The surface this binder covers is a largely hydrophobic beta-sheet face on a gammaproteobacterial cupin domain protein, with polar and charged side chains around its rim.

Target sequence: MRAALLAAISLCLLSPLSHAENPLPPAHIASPEHYQVLLENAQVLVLKMVLKPGEADRPHRHGNETVYFQQGGQLTIQEDGGQTIVADVPDGHVMWHGAWQHQVRNSGDREVVAIIVEEKALRDVKRFP

Starting minibinder: GSIEFSFAFLDGDEDEVELAPEVPKDEREEGERFQKAFKAAIEQNPNIDVEARPEDDDESDYITFRFVLRFKDNQ

Here is the predicted structure of the unmutated complex.
Amino acid sequence: MRAALLAAISLCLLSPLSHAENPLPPAHIASPEHYQVLLENAQVLVLKMVLKPGEADRPHRHGNETVYFQQGGQLTIQEDGGQTIVADVPDGHVMWHGAWQHQVRNSGDREVVAIIVEEKALRDVKRFP
Amino acid sequence: GSIEFSFAFLDGDEDEVELAPEVPKDEREEGERFQKAFKAAIEQNPNIDVEARPEDDDESDYITFRFVLRFKDNQ
Repeated sequence: MRAALLAAISLCLLSPLSHAENPLPPAHIASPEHYQVLLENAQVLVLKMVLKPGEADRPHRHGNETVYFQQGGQLTIQEDGGQTIVADVPDGHVMWHGAWQHQVRNSGDREVVAIIVEEKALRDVKRFP
Repeated sequence: GSIEFSFAFLDGDEDEVELAPEVPKDEREEGERFQKAFKAAIEQNPNIDVEARPEDDDESDYITFRFVLRFKDNQ
């Protein structure tokens, strides 16, 4: 059997790293020390995020999300493969954002606390019926 | 102030999620502001219809702000 023949084919065809389009993990899987699950079903995930001054979570994904900031502060947000955004968020601020992937650092001097309600992606929900 | 939220996942129809955040009564104004802002933000989601229900004021130390989220998945 000619194993060398298969090696050439696997390099061209298997682009297994194209399969690495696997989305980053959800926030509570990537950073369980910063995200607590308050509620989860097939349609929705509700999280409580807590970042103390200087803390950062790990790169993660969100579905379409609504975020309520119980306590605001300064967040430095690194979009996966994109821009770095510095946001000064007031207490009580509510925002909506379409599905995205990022990493968040509390770059301020106050603890940031948020409640996140996110829709689960249809692809993920139906991937394993 | 820092409001402690708890959420309940209430029994409902298969395509409905009921969220029931509880807010201490002495934080009512913050809770009302949250209800309005949260509903308005969720309404930006094209896949969800949201309905805010009347406050549940059963003489506890807490007020319950109920939301029903109805998912429009491929109707």

The structures are all computed, and each effect on binding reflects how a prediction rates the interface, with nothing measured.

At the start, binder F5, F7 and F9 on the first strand lie against target residues including Y68, V46 and L39. The binder's helix covers target T66, V94 and W96, and the following loop hydrogen-bonds to target E119. Each variant is built on the running best, and edits carry forward only where I say so.

Q44W leaves predicted affinity about the same. This helix position rests against target W96 as either glutamine or tryptophan. Binder P46 also comes against W96, and binder E14 gains a backbone hydrogen bond to target Q43, without evident benefit.

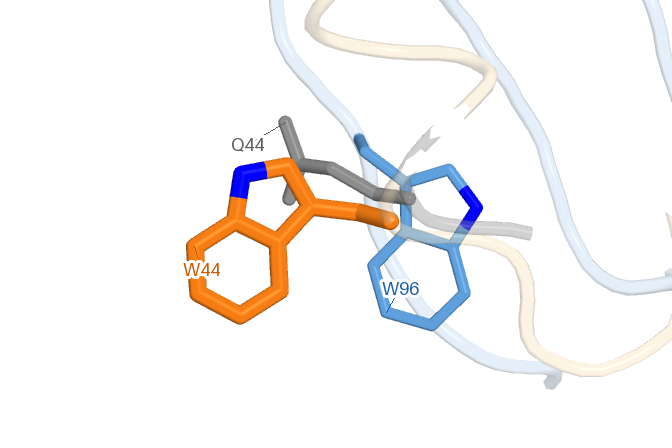
Q44W beside target W96, with the old side chain gray, the new one orange and target residues blue. Only one of the repeated predictions is pictured each time, with dashes for its possible hydrogen bonds; a bond that most other predictions lack is treated as absent in the text.

L10I makes no real difference by the score. Neither side chain at this loop position keeps in contact with the target, which probably explains the indifference.

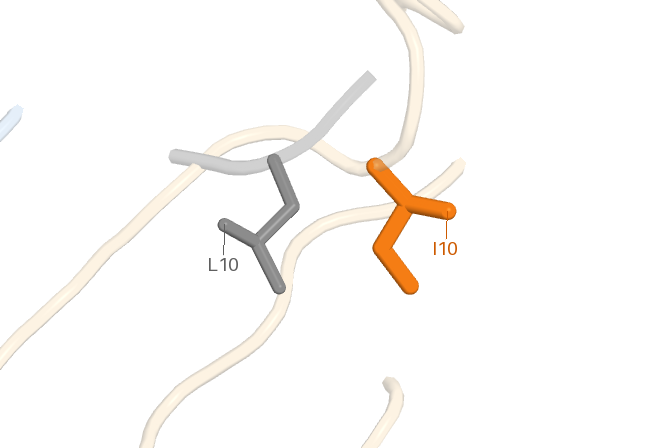
L10I, with no target residue near enough to draw.

With I42L, the modelled interaction gets stronger, and this variant becomes the running best. Both isomers sit on target T66, so the contacts don't explain the gain. Leucine branches farther from the backbone and generally suits a helix better, which may help here.

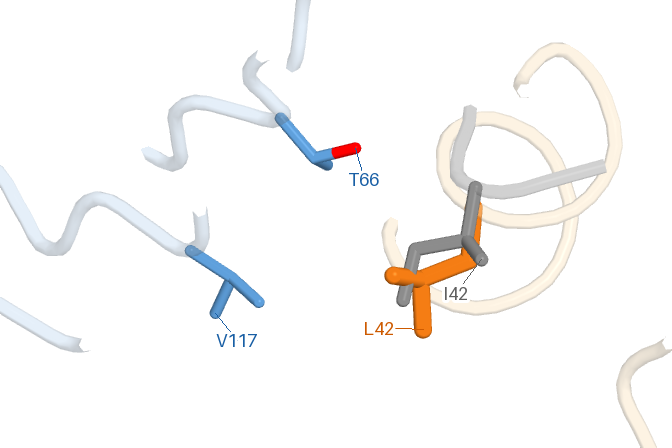
I42L with target T66 and V117.

E14L has a positive predicted effect and is carried forward. The loop glutamate makes a backbone hydrogen bond to target Q43, whereas leucine only grazes target N41 and Q43. Elsewhere, binder F38 settles against target V94, so the benefit may be indirect.

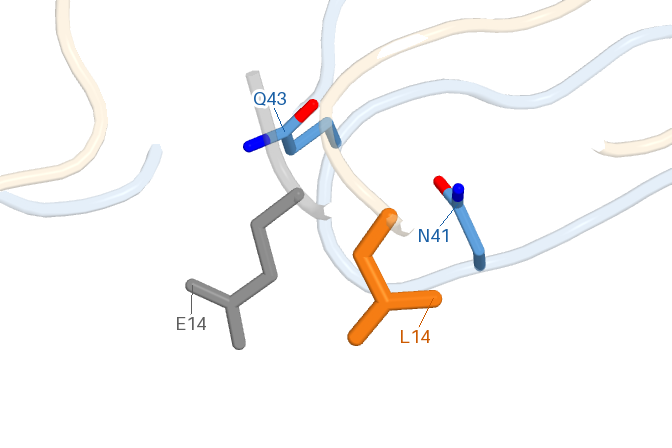
E14L with target N41 and Q43.

The N74S variant is inferior by the score. Near the binder's C-terminus, asparagine brushes target Q43, while the shorter serine has no lasting contact. Reach may matter at this polar rim, and new contacts from binder N45 to target N64 and W96 don't compensate.

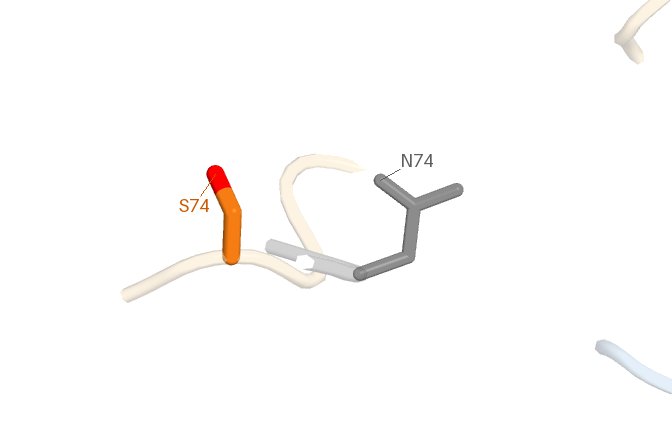
N74S, with the old binder overlaid on the new pose and no target residue close enough to show.

Together, N45V and P46D make predicted affinity much lower. The original loop residues lightly touch target N64 and W96, with N45 also near target E119. The variant cannot be placed reliably on the target. Losing proline's rigidity or putting an acid near E119 could be responsible, as could the valine.

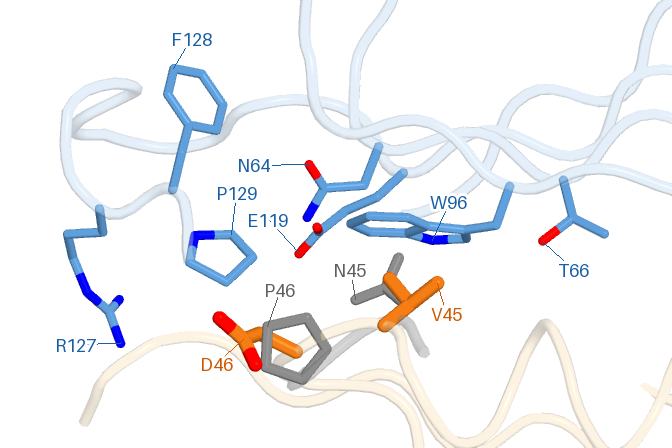
N45V and P46D laid onto the earlier pose, with target residues including N64, W96 and E119.

For F9Y, the predicted effect is negative. Phenylalanine lies against target L39 and N41, but tyrosine keeps only L39, and binder F38 loses target V94. The added hydroxyl may be awkward to accommodate where the plain ring fits.

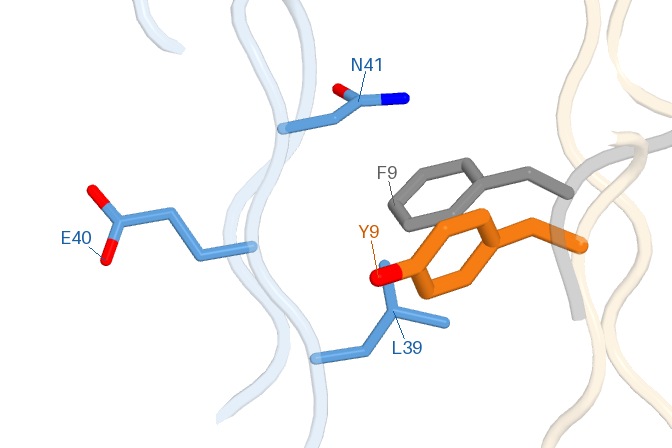
F9Y with target L39, E40 and N41.

N47Y makes the modelled interaction much weaker. The loop asparagine both touches target E119 and hydrogen-bonds to it, while tyrosine keeps the contact without the bond. The likely lesson is that this carboxylate needs a well-placed donor, for which bulk is no substitute.

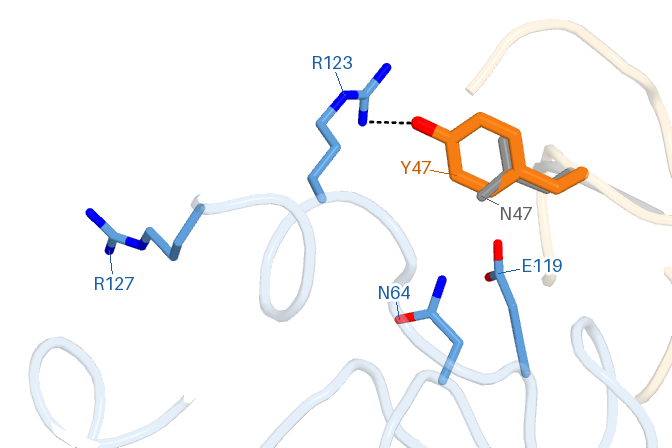
N47Y with target N64, E119, R123 and R127.

Combining F9N with N74Y gives a variant far inferior by the score. Binder position 9 loses its hold on target L39 and N41, while position 74 trades a glancing contact with target Q43 for packing against target R123. I suspect the loss of the hydrophobic strand ring, though neither edit is tested alone.

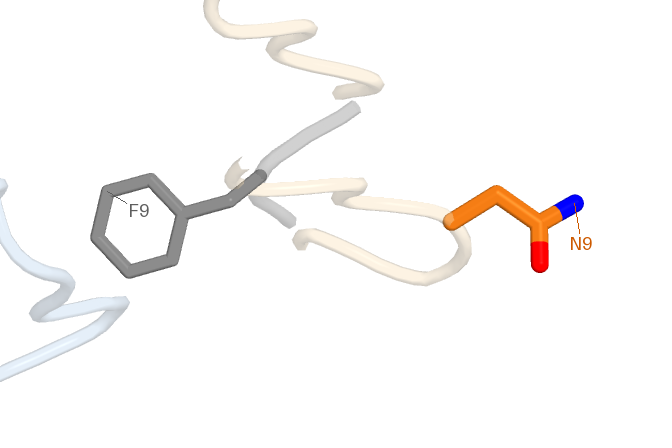
F9N, with the old binder overlaid on the new pose and no target residue within drawing range.

Predicted affinity is much lower with V17H. This second-strand valine sits at the fringe of target L39, N41 and V44, and the histidine variant yields no trustworthy pose. A larger, more polar side chain may disturb the interface or the binder's own sheet, so light contact needn't mean a position is free to change.

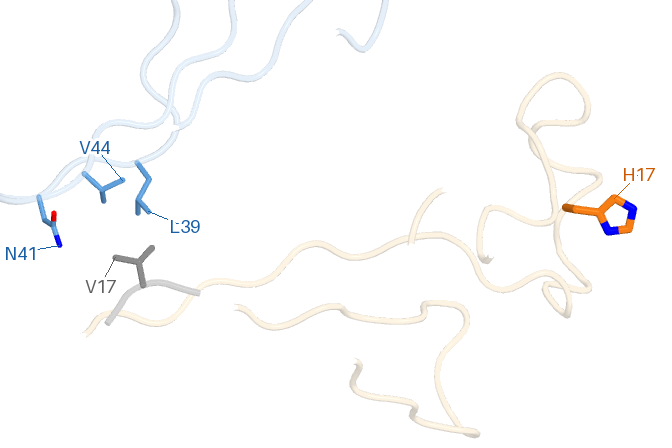
V17H laid onto the earlier pose, with target L39, N41 and V44.

F7M has a negative predicted effect. The ring covers target L38, L39 and V46, whereas methionine merely skims L38 and V46, and binder F38 comes off target V94. A broad, rigid ring seems to fill this aliphatic patch better than a flexible chain.

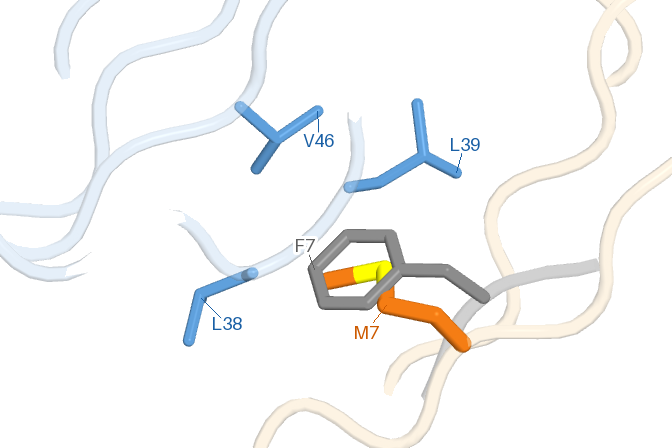
F7M with target L38, L39 and V46.

The variant with F5W and N45S is superior by the score and becomes the running best. Tryptophan offers a larger ring to the same partners, target Y68 and I115. Serine hydrogen-bonds to target E119, which asparagine only brushes in the preceding design. Binder A41 gains target T66, and binder I48 takes over from binder N47 in packing against E119. Either edit, or both, could supply the gain.

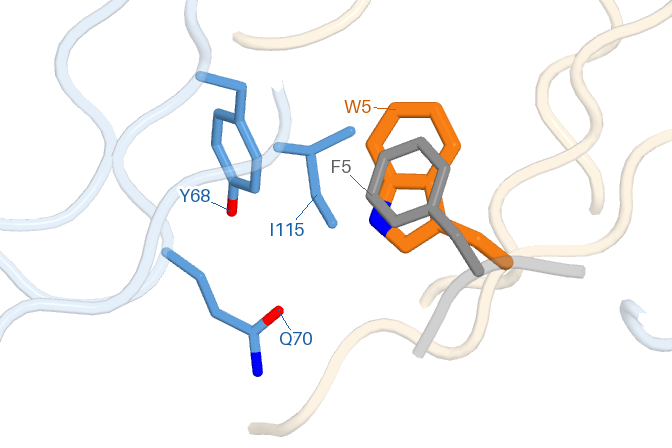
F5W with target Y68, Q70 and I115.

With I3K and D15N, the modelled interaction gets weaker. Lysine gives up isoleucine's contact with target Y68, and the hydrogen bond from binder position 15 to target Q43 fades to a light touch. The pose also shifts, taking binder W5 off target I115 and binder F7 off target L38 and L39. Both loop edits remove something plausibly useful, so the blame can't be divided.

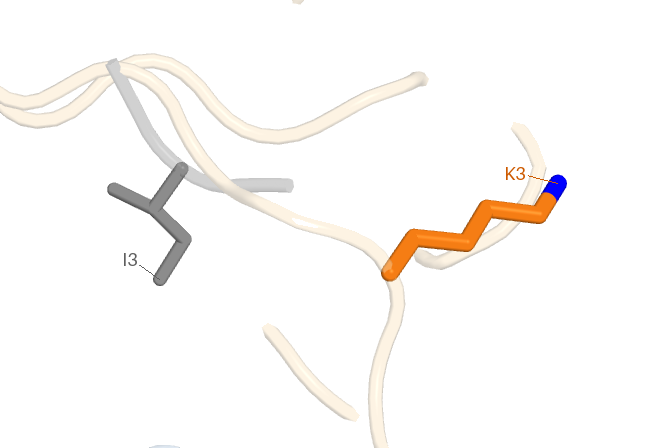
I3K, with the old binder overlaid on the new pose and no target residue near enough to include.

L14T plus A41L has a strongly negative predicted effect. Threonine loses the backbone hydrogen bond that binder L14 now makes to target N41. On the helix, leucine extends beyond alanine's partner, target T66, to V94, M95 and W96, while binder A37 loses V94. Helix crowding or a disturbed loop might outweigh the wider contact.

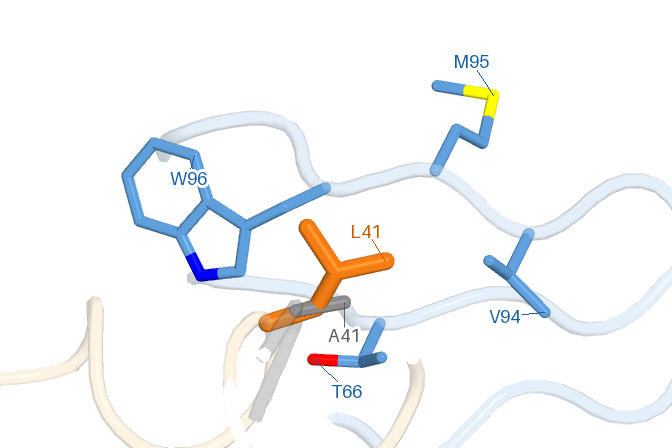
A41L with target T66, V94, M95 and W96.

L14D with I48Y comes out about level by the score. Aspartate makes backbone hydrogen bonds to target Q43 as well as N41, and the third-strand tyrosine rests on target E119 as isoleucine does. Unless the edits offset each other, an acid is acceptable at binder position 14, so charge removal is a doubtful explanation for E14L.

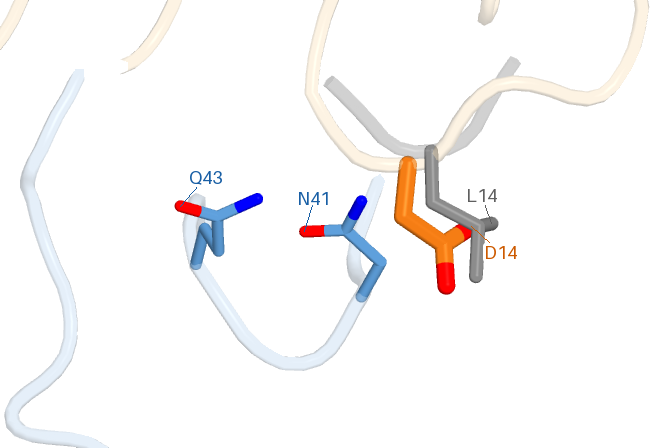
L14D with target N41 and Q43.

A41N leaves the modelled interaction essentially unchanged. The new helix asparagine exchanges target T66 for V94, M95 and W96 and hydrogen-bonds to the W96 backbone, while binder F38 loses V94. These shifts may cancel. A residue larger than alanine evidently fits, so added size alone doesn't explain the L14T and A41L result.

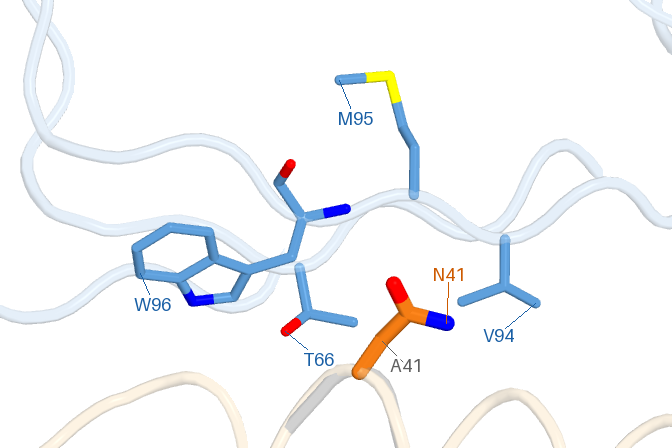
A41N, with the old binder overlaid on the new pose, beside target T66, V94, M95 and W96.

The overall best carries F5W, E14L, I42L and N45S. Its predicted affinity is much higher than that of the starting design, and its interface is modelled with confidence.

Final sequence: GSIEWSFAFLDGDLDEVELAPEVPKDEREEGERFQKAFKAALEQSPNIDVEARPEDDDESDYITFRFVLRFKDNQ

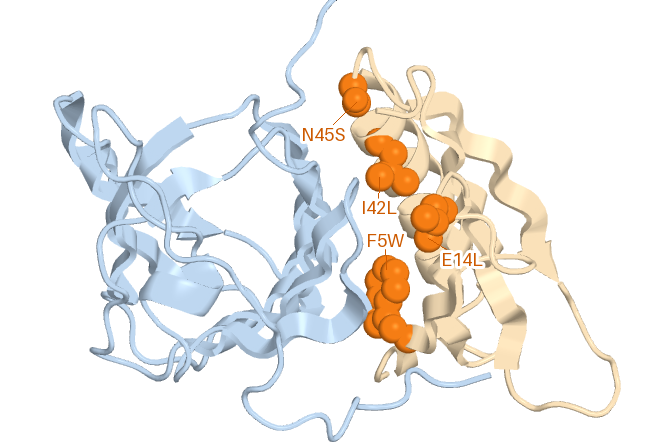
The final complex, with the target pale blue, the binder pale orange and side chains that differ from the start as orange spheres.

For this target, the predictions favor a hydrophobic center led by an aromatic strand: binder W5 on target Y68 and I115, binder F7 on target L38, L39 and V46, and binder F9 on target L39 and N41. Beside it, binder F34, F38 and L42 cover the patch formed by target T66, Y68, V94 and V117. At the rim they favor compact hydrogen-bonding side chains, with binder S45 and N47 facing target E119, and binder D15 and N74 facing target Q43.

On the binder, they argue against methionine at 7, tyrosine at 9 or 47, histidine at 17 and serine at 74. Paired edits suggest, less firmly, keeping I3 hydrophobic and P46 intact. Extra contact around target W96 brings no predicted gain in these variants, so the predictions favor preserving the rings and the rim's hydrogen bonds over simply touching more of the target.